# Changing a minibinder against bacterial ferritin

The target was a bacterial ferritin, a member of the iron-storage protein family. The binding site was a largely helical surface mixing hydrophobic and charged side chains, and the binder was an 87-residue miniprotein.

Target sequence: MDAQEVCYTREGAISKAIEMETESFSTYQKAYQQIKERRARELAKELALDELEHKYTLEKAFFEETVALHDSGDKEGPTMKLSMLLEDKPLGPNATDQDLMIHSIHEEKRAVDFYKAMATQCVGAPMEAMFKRLSKDEESHLARLETLYEDIYMKDM

Starting binder: MSEELFEILFKLMKAFLQDDEFGKILLRKLKSGRSVDTEELRKKFFEIVKKEAPDLTEKEMEEIWSFFVRIVQRNPEDFIDLIEMFQ

Predicted complex (target, then binder):
């Protein structure tokens, strides 16, 4: 039996992933509305569009039941592991720009881990390439957020 | 629709969202609940596609138009939010 035949079920895994991407879009849309720092606002706008592309990639795969996506190449940047250093706090009504960026960093780390786990369950199946690509995209998002966070909030330390 | 055309549509998405006239037409239709499958919007869509991706055949342009209409009509809130971010 090949890995494609035991690969993760579409109903559970892809549905969860679509829900995750929908929540990520909402996070970046909220961040764009609330963040005052120009570079962070522009990043939130770019990442919001990327998360919708992810959502529709997953929806297309769900309805077509096949995936022939190429790896998007080398998108990985250095990971500073700020999610290990920064406490993830629930966002309150008075969340600062910094709070929103910390929240986004933690969301991206969770997305990276989720897609890596999905790819591991689909080794040798067509969906492996899709989950690997999505994981690499989220790693790139994480790296961009961490670099910008360091530049804005850690540069004077 | 092929994977290549899907990728092309999303590479063009910024161009659609940043075009003031396209964004205004689309937003108006979405907020009023009107169909987005109109000649007015289609003409602007093809105008942008021909400028940004001139190598696409007419059949390929029809395919991405049809897919765009479908995702926008299934997910109007996503696109209202997106337009308002890019406008």
């Amino acid at each position: 039996m090949d890995a494609q035949e035991v690969c993760y079920t579409r109903e559970g895994a892809i549905s969860k992933a679509i829900e995750m991407e929908t929540e990520s879009f909402s996070t970046y849309q909220k961040a764009y509305q609330q963040i005052k720092e120009r570079r962070a606002r522009e990043l939130a706008k770019e990442l919001a569009l990327d998360e919708l592309e992810h959502k529709y990639t997953l929806e297309k795969a769900f309805f077509e039941e096949t995936v022939a996506l190429h790896d998007s190449g080398d998108k990985e940047g250095p990971t500073m592991k700020l999610s290990m250093l920064l406490e993830d706090k629930p966002l309150g009504p008075n969340a600062t720009d910094q709070d929103l960026m910390i929240h986004s960093i933690h969301e991206e780390k969770r997305a990276v881990d989720f897609y890596k786990a999905m790819a591991t369950q689909c080794v040798g199946a067509p969906m492996e390439a899709m989950f690997k690509r999505l994981s690499k995209d989220e790693e790139s998002h994480l790296a961009r957020l961490e670099t910008l966070y360091e530049d804005i909030y850690m540069k004077d330390m | 629709m092929s994977e290549e055309l899907f990728e092309i549509l999303f590479k063009l998405m910024k161009a659609f969202l940043q075009d003031d006239e396209f964004g205004k037409i689309l937003l108006r239709k979405l907020k009023s609940g009107r169909s987005v499958d109109t000649e007015e919007l289609r003409k602007k869509f093809f105008e942008i596609v021909k400028k940004e991706a001139p190598d696409l055949t007419e059949k390929e342009m029809e395919e991405i138009w049809s897919f765009f209409v479908r995702i926008v009509q299934r997910n109007p809130e996503d696109f209202i939010d997106l337009i308002e971010m890019f406008q």

All structures and outcomes here came from computational prediction, and none was measured in a lab. Each trial changed the parent sequence, meaning the best design so far.

## 1. Phenylalanine 79 to lysine

Binder Phe79, in helix 5, packed against target Tyr56. Relative to the parent sequence, lysine made this a far poorer predicted binder. The model could not place the variant reliably, perhaps because a flexible, charged chain was a poor substitute for a hydrophobic ring.

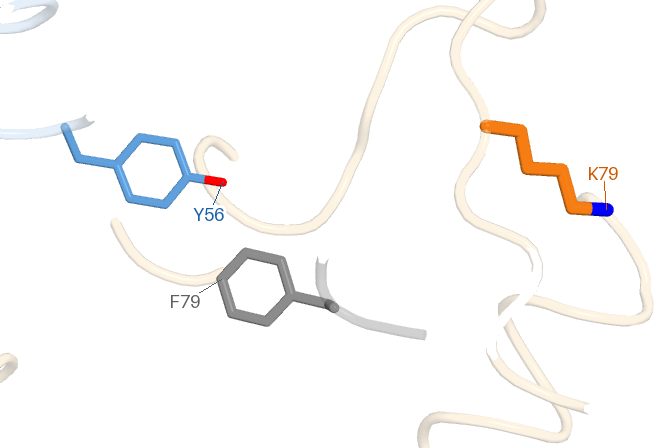
Phenylalanine 79 to lysine near target Tyr56, overlaid on the parent's pose, with the old side chain gray, the new one orange and target residues blue. Throughout, dashed lines are the polar contacts of just the one model drawn; the discussion ignores those that don't recur across predictions.

## 2. Phenylalanine 86 to leucine

Binder Phe86, in helix 5, rested on target Lys45 and Leu49. As far as predicted binding went, leucine was detrimental. It found no lasting contact, although binder Asn75 gained a hydrogen bond to target Tyr56. The smaller side chain probably offered less packing surface than the ring.

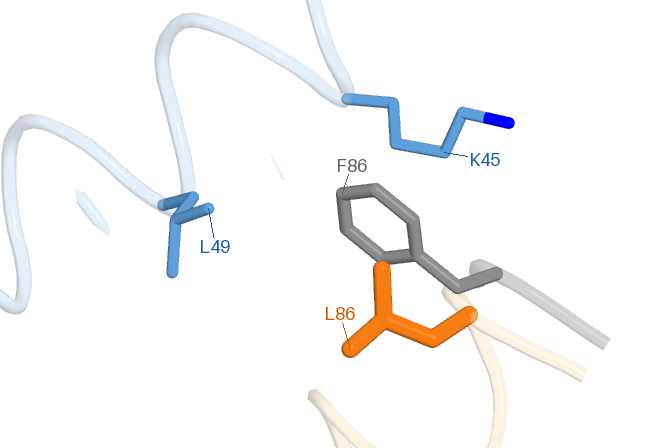
Phenylalanine 86 to leucine, with target Lys45 and Leu49.

## 3. Leucine 82 to methionine and phenylalanine 86 to glutamine

Binder Leu82 sat against target Phe25, Leu49 and Leu52, near Phe86 on Lys45 and Leu49. Judged against the parent sequence, the pair conferred diminished predicted binding.

Met82 kept leucine's partners, while Gln86 only grazed Lys45. New polar links from binder Arg70 to target Glu64 and binder Asn75 to target Glu59 apparently did not compensate. The lost ring was a plausible cause, but neither change was tested alone.

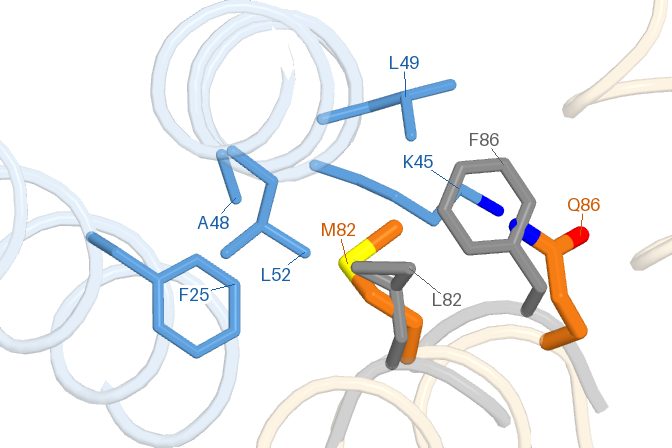
Leucine 82 to methionine and phenylalanine 86 to glutamine, with target Phe25, Lys45, Leu49 and Leu52.

## 4. Glutamate 3 to arginine and phenylalanine 86 to leucine

Binder Glu3, in helix 1, formed a salt bridge with target Lys60 and touched Ala68, while Phe86 lay on Lys45 and Leu49. For this variant, the modelled interface bound far worse.

Arg3 lost the bridge and approached the similarly positive target Arg133, and Leu86 touched only Lys45. Since leucine alone had cost less, the charge reversal probably added to the damage.

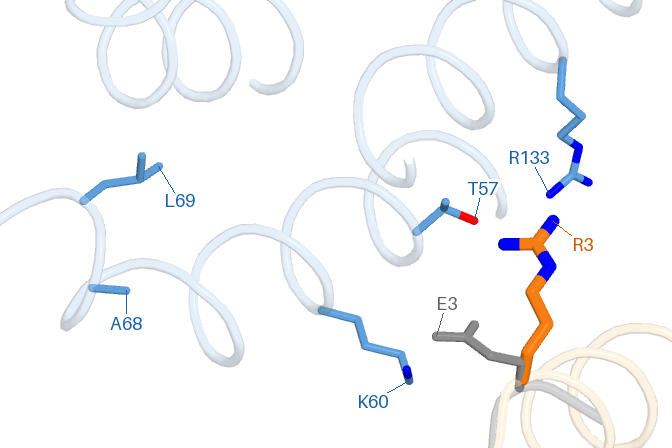
Glutamate 3 to arginine, with target Lys60, Ala68 and Arg133.

## 5. Methionine 85 to glutamate

Binder Met85 packed against target Gln29, Tyr32, Lys45 and Ala48, and made a backbone hydrogen bond to Tyr32. Per the model, glutamate probably lowered affinity.

Glu85 kept only Gln29 and made a backbone hydrogen bond to target Gln33. Binder Phe86 shifted toward target Phe25, Gln29 and Tyr32, and both it and binder Met13 left Leu49. A charge likely fitted poorly where methionine had nestled, rearranging the helix end.

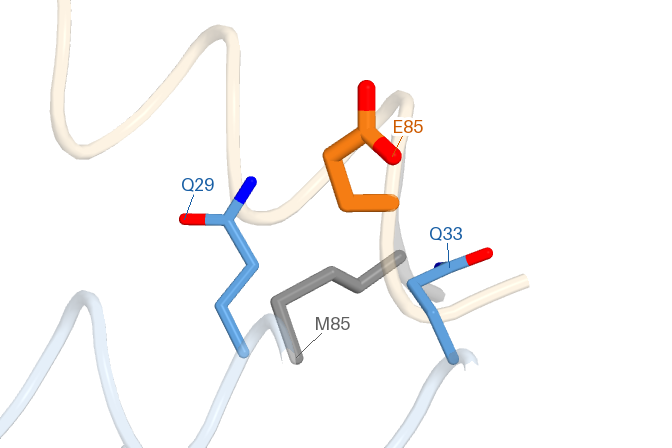
Methionine 85 to glutamate near target Gln29 and Gln33, with the old binder overlaid on the new pose.

## 6. Glutamate 3 to aspartate

Binder Glu3 paired with target Lys60 and packed against Ala68. Relative to the parent sequence, aspartate made this a better predicted binder, and the change was carried forward.

Asp3 kept both interactions, so the contacts did not explain the gain. A shorter side chain may lose less freedom when it forms the salt bridge.

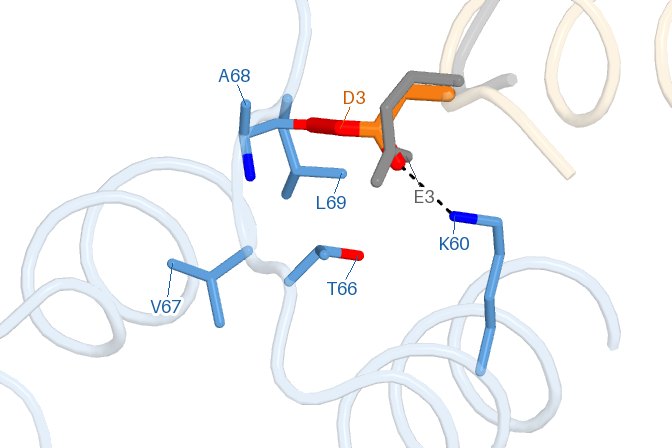
Glutamate 3 to aspartate, with target Lys60 and Ala68.

## 7. Aspartate 78 to alanine

Binder Asp78, in helix 5, touched target Leu52, formed a salt bridge with Lys55 and hydrogen-bonded to Tyr56. For predicted binding, alanine was severely detrimental.

Ala78 touched only target Phe25. Binder Ile71, Phe79 and Met85 picked up contacts, but these apparently could not replace a carboxylate that had served two polar partners at once.

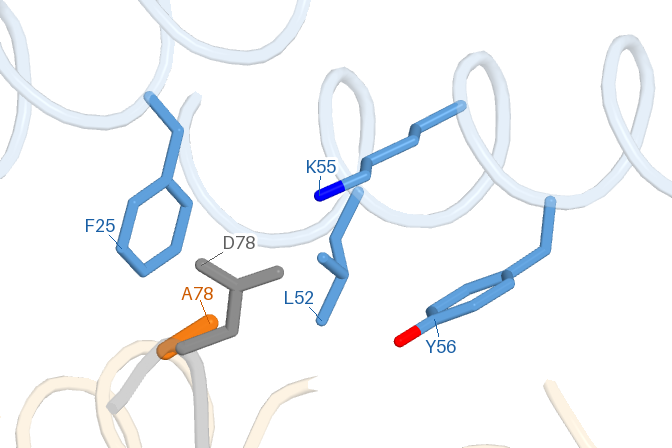
Aspartate 78 to alanine, with target Phe25, Leu52, Lys55 and Tyr56.

## 8. Asparagine 75 to glutamine

Binder Asn75, in the loop before helix 5, now hydrogen-bonded to target Lys55 and packed against Tyr56. Judged against the parent sequence, glutamine conferred weaker predicted binding.

Gln75 bonded to both Lys55 and Glu59 but left Tyr56, and binder Phe79 replaced Leu82 against target Leu52. The longer chain may have bought its extra hydrogen bond by disturbing nearby packing.

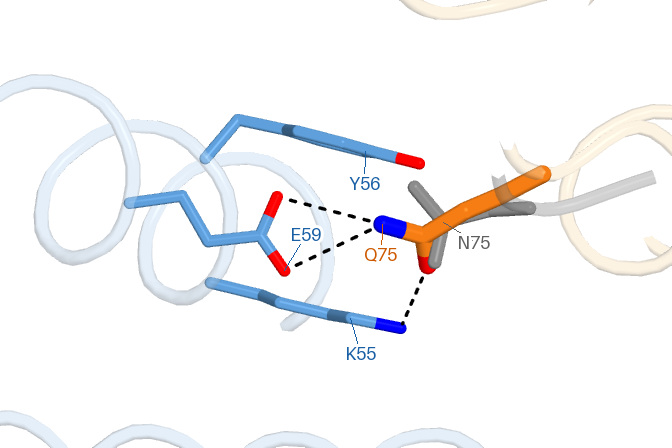
Asparagine 75 to glutamine, with target Lys55, Tyr56 and Glu59.

## 9. Phenylalanine 10 to tyrosine

Binder Phe10, in helix 1, lay against target Glu53 and Tyr56. With tyrosine, the modelled interface bound much worse.

Tyr10 kept Glu53 and hydrogen-bonded to target Asp50 but lost Tyr56, while binder Asp78 gained contact with target Phe25. Satisfying the new hydroxyl may have drawn the ring away from a more valuable partner.

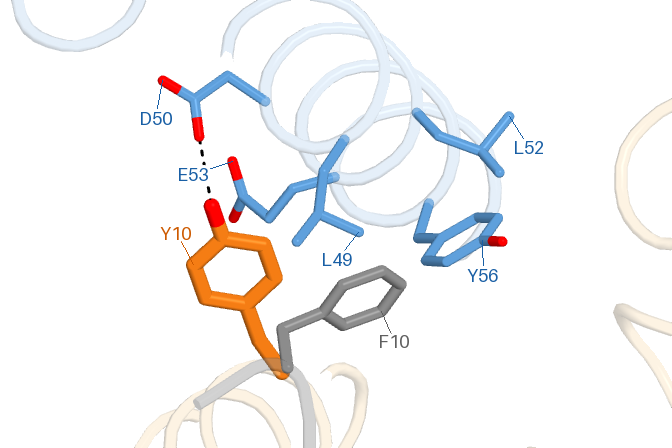
Phenylalanine 10 to tyrosine, with target Asp50, Glu53 and Tyr56.

## 10. Phenylalanine 86 to isoleucine

Binder Phe86 still spanned target Lys45 and Leu49. Per the model, isoleucine probably lowered affinity sharply. Ile86 reached only Lys45. Like leucine, it was hydrophobic but not flat, suggesting that shape mattered here, and branching close to the backbone may also have suited the helix less.

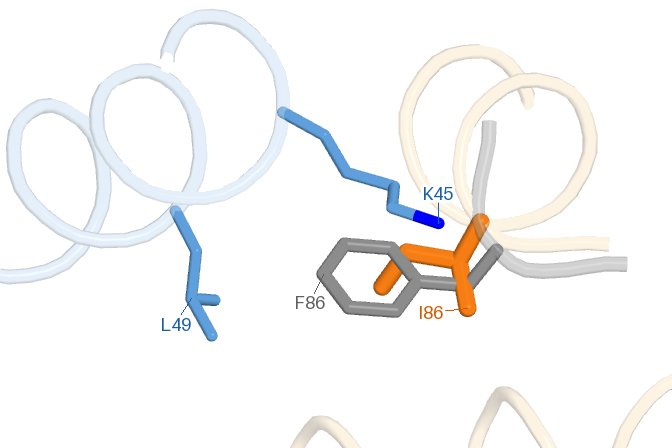
Phenylalanine 86 to isoleucine, with target Lys45 and Leu49.

## 11. Leucine 82 to alanine and phenylalanine 86 to proline

Together, binder Leu82 and Phe86 covered target Phe25, Lys45, Leu49 and Leu52. Relative to the parent sequence, the two changes made a far poorer predicted binder.

No dependable binding arrangement emerged. Both changes removed hydrophobic bulk, and proline can disrupt a helix, but their separate effects could not be told apart.

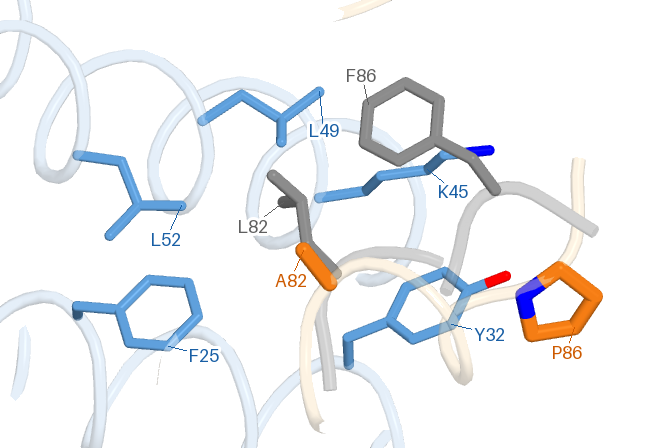
Leucine 82 to alanine and phenylalanine 86 to proline, with target Phe25, Lys45, Leu49 and Leu52.

## 12. Phenylalanine 10 to methionine and phenylalanine 86 to tyrosine

Binder Phe10 touched target Glu53 and Tyr56, and Phe86 touched Lys45 and Leu49. As far as predicted binding went, the pair was beneficial, and both changes joined Asp3 in the parent sequence.

Met10 kept both partners, while Tyr86 touched only Lys45. Binder Leu17 replaced Met13 against target Leu49, binder Asn75 added a hydrogen bond to target Glu59, and binder Phe6 left target Glu53. Flexible methionine may have let helix 1 settle while tyrosine preserved a ring at 86, though neither could be credited alone. Direct contact between position 86 and Leu49 appeared dispensable.

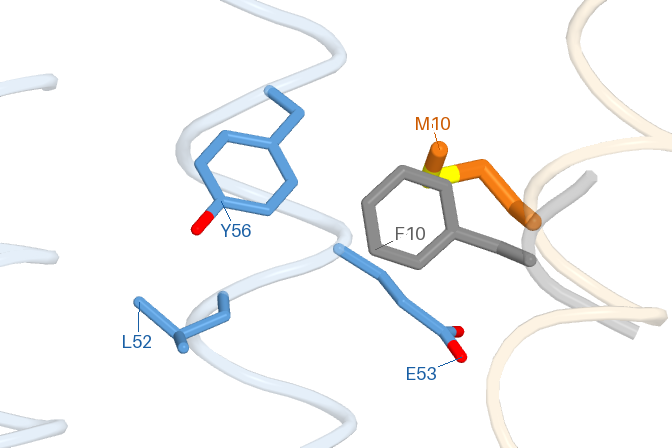
Phenylalanine 10 to methionine, with target Leu52, Glu53 and Tyr56.

## 13. Asparagine 75 to histidine and aspartate 78 to glutamate

Binder Asn75 and Asp78 both engaged target Lys55 and Tyr56, with Asn75 also bonding to Glu59 and Asp78 touching Leu52. Judged against the parent sequence, the pair conferred diminished predicted binding.

His75 kept Tyr56 and Glu59 but lost Lys55. Glu78 kept the salt bridge and Leu52, and reached target Phe25, but lost the Tyr56 hydrogen bond. Either larger side chain could have upset this polar network.

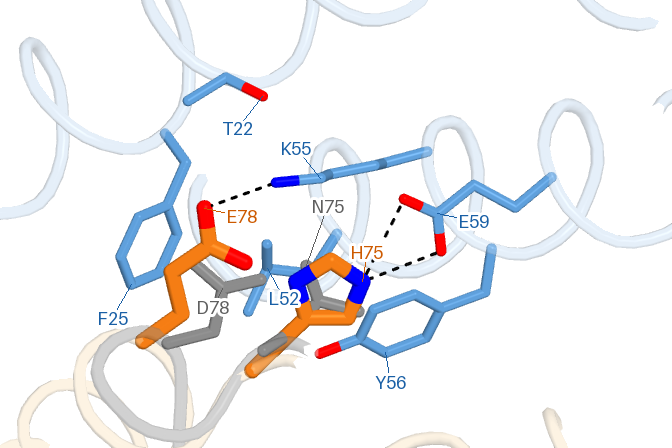
Asparagine 75 to histidine and aspartate 78 to glutamate, with target Phe25, Lys55, Tyr56 and Glu59.

## 14. Isoleucine 64 to alanine and aspartate 78 to glutamate

Binder Ile64, in helix 4, had no consistent target contact, whereas Asp78 engaged Leu52, Lys55 and Tyr56. For this variant, the modelled interface bound worse.

Glu78 again kept the salt bridge without the Tyr56 hydrogen bond. Binder Asn75 also left Tyr56, while Tyr86 reached target Leu49. The repeat suggested that glutamate was too long, although Ala64, still off the interface, might have loosened the binder's own fold.

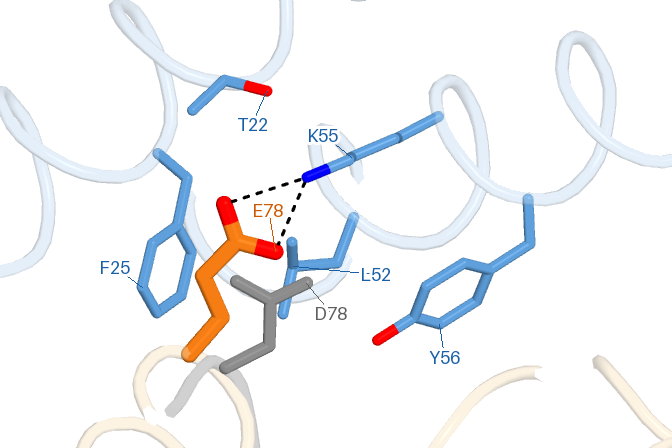
Aspartate 78 to glutamate, with target Phe25, Leu52, Lys55 and Tyr56.

## 15. Glutamate 7 to arginine

Binder Glu7, in helix 1, had no regular partner on the target. Per the model, arginine probably left affinity about the same, and the change was not kept.

Arg7 hydrogen-bonded to the backbone of target Leu69 and packed against His70, while binder Leu17 lost target Leu49. The gains and the loss may have cancelled.

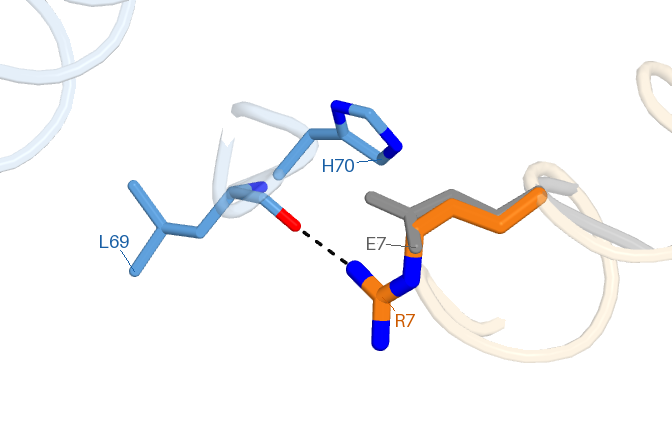
Glutamate 7 to arginine, with target Leu69 and His70.

## What this target wants

The best design came from trial 12 and carried Asp3, Met10 and Tyr86. It was predicted to bind better than the starting binder, with a confidently modelled interface.

Final binder: MSDELFEILMKLMKAFLQDDEFGKILLRKLKSGRSVDTEELRKKFFEIVKKEAPDLTEKEMEEIWSFFVRIVQRNPEDFIDLIEMYQ

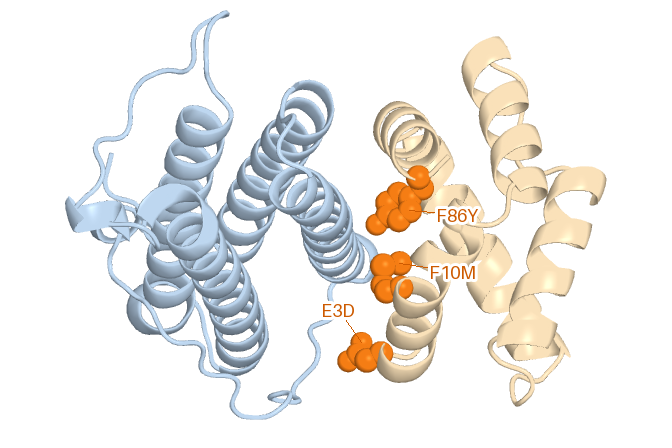
The final complex, with the target pale blue, the binder pale orange and side chains that differ from the start as orange spheres.

The predictions favored surrounding target Tyr56 with hydrophobic side chains at binder positions 10 and 79, alongside short polar ones, Asn75 and Asp78, that also engaged Lys55. Along helix 5, they favored Leu82 on the target's Phe25, Leu49 and Leu52 patch, Met85 near Tyr32, and an aromatic ring at 86 against Lys45. Binder position 3 did best with a short acid facing target Lys60.

They argued against lysine at 79, glutamate at 85, arginine at 3, tyrosine at 10, non-aromatic residues at 86, alanine at 78, and longer side chains at 75 or 78, though some of these were tested only in pairs. Preserving the contacts around target Tyr56 generally looked more valuable than adding hydrogen bonds elsewhere.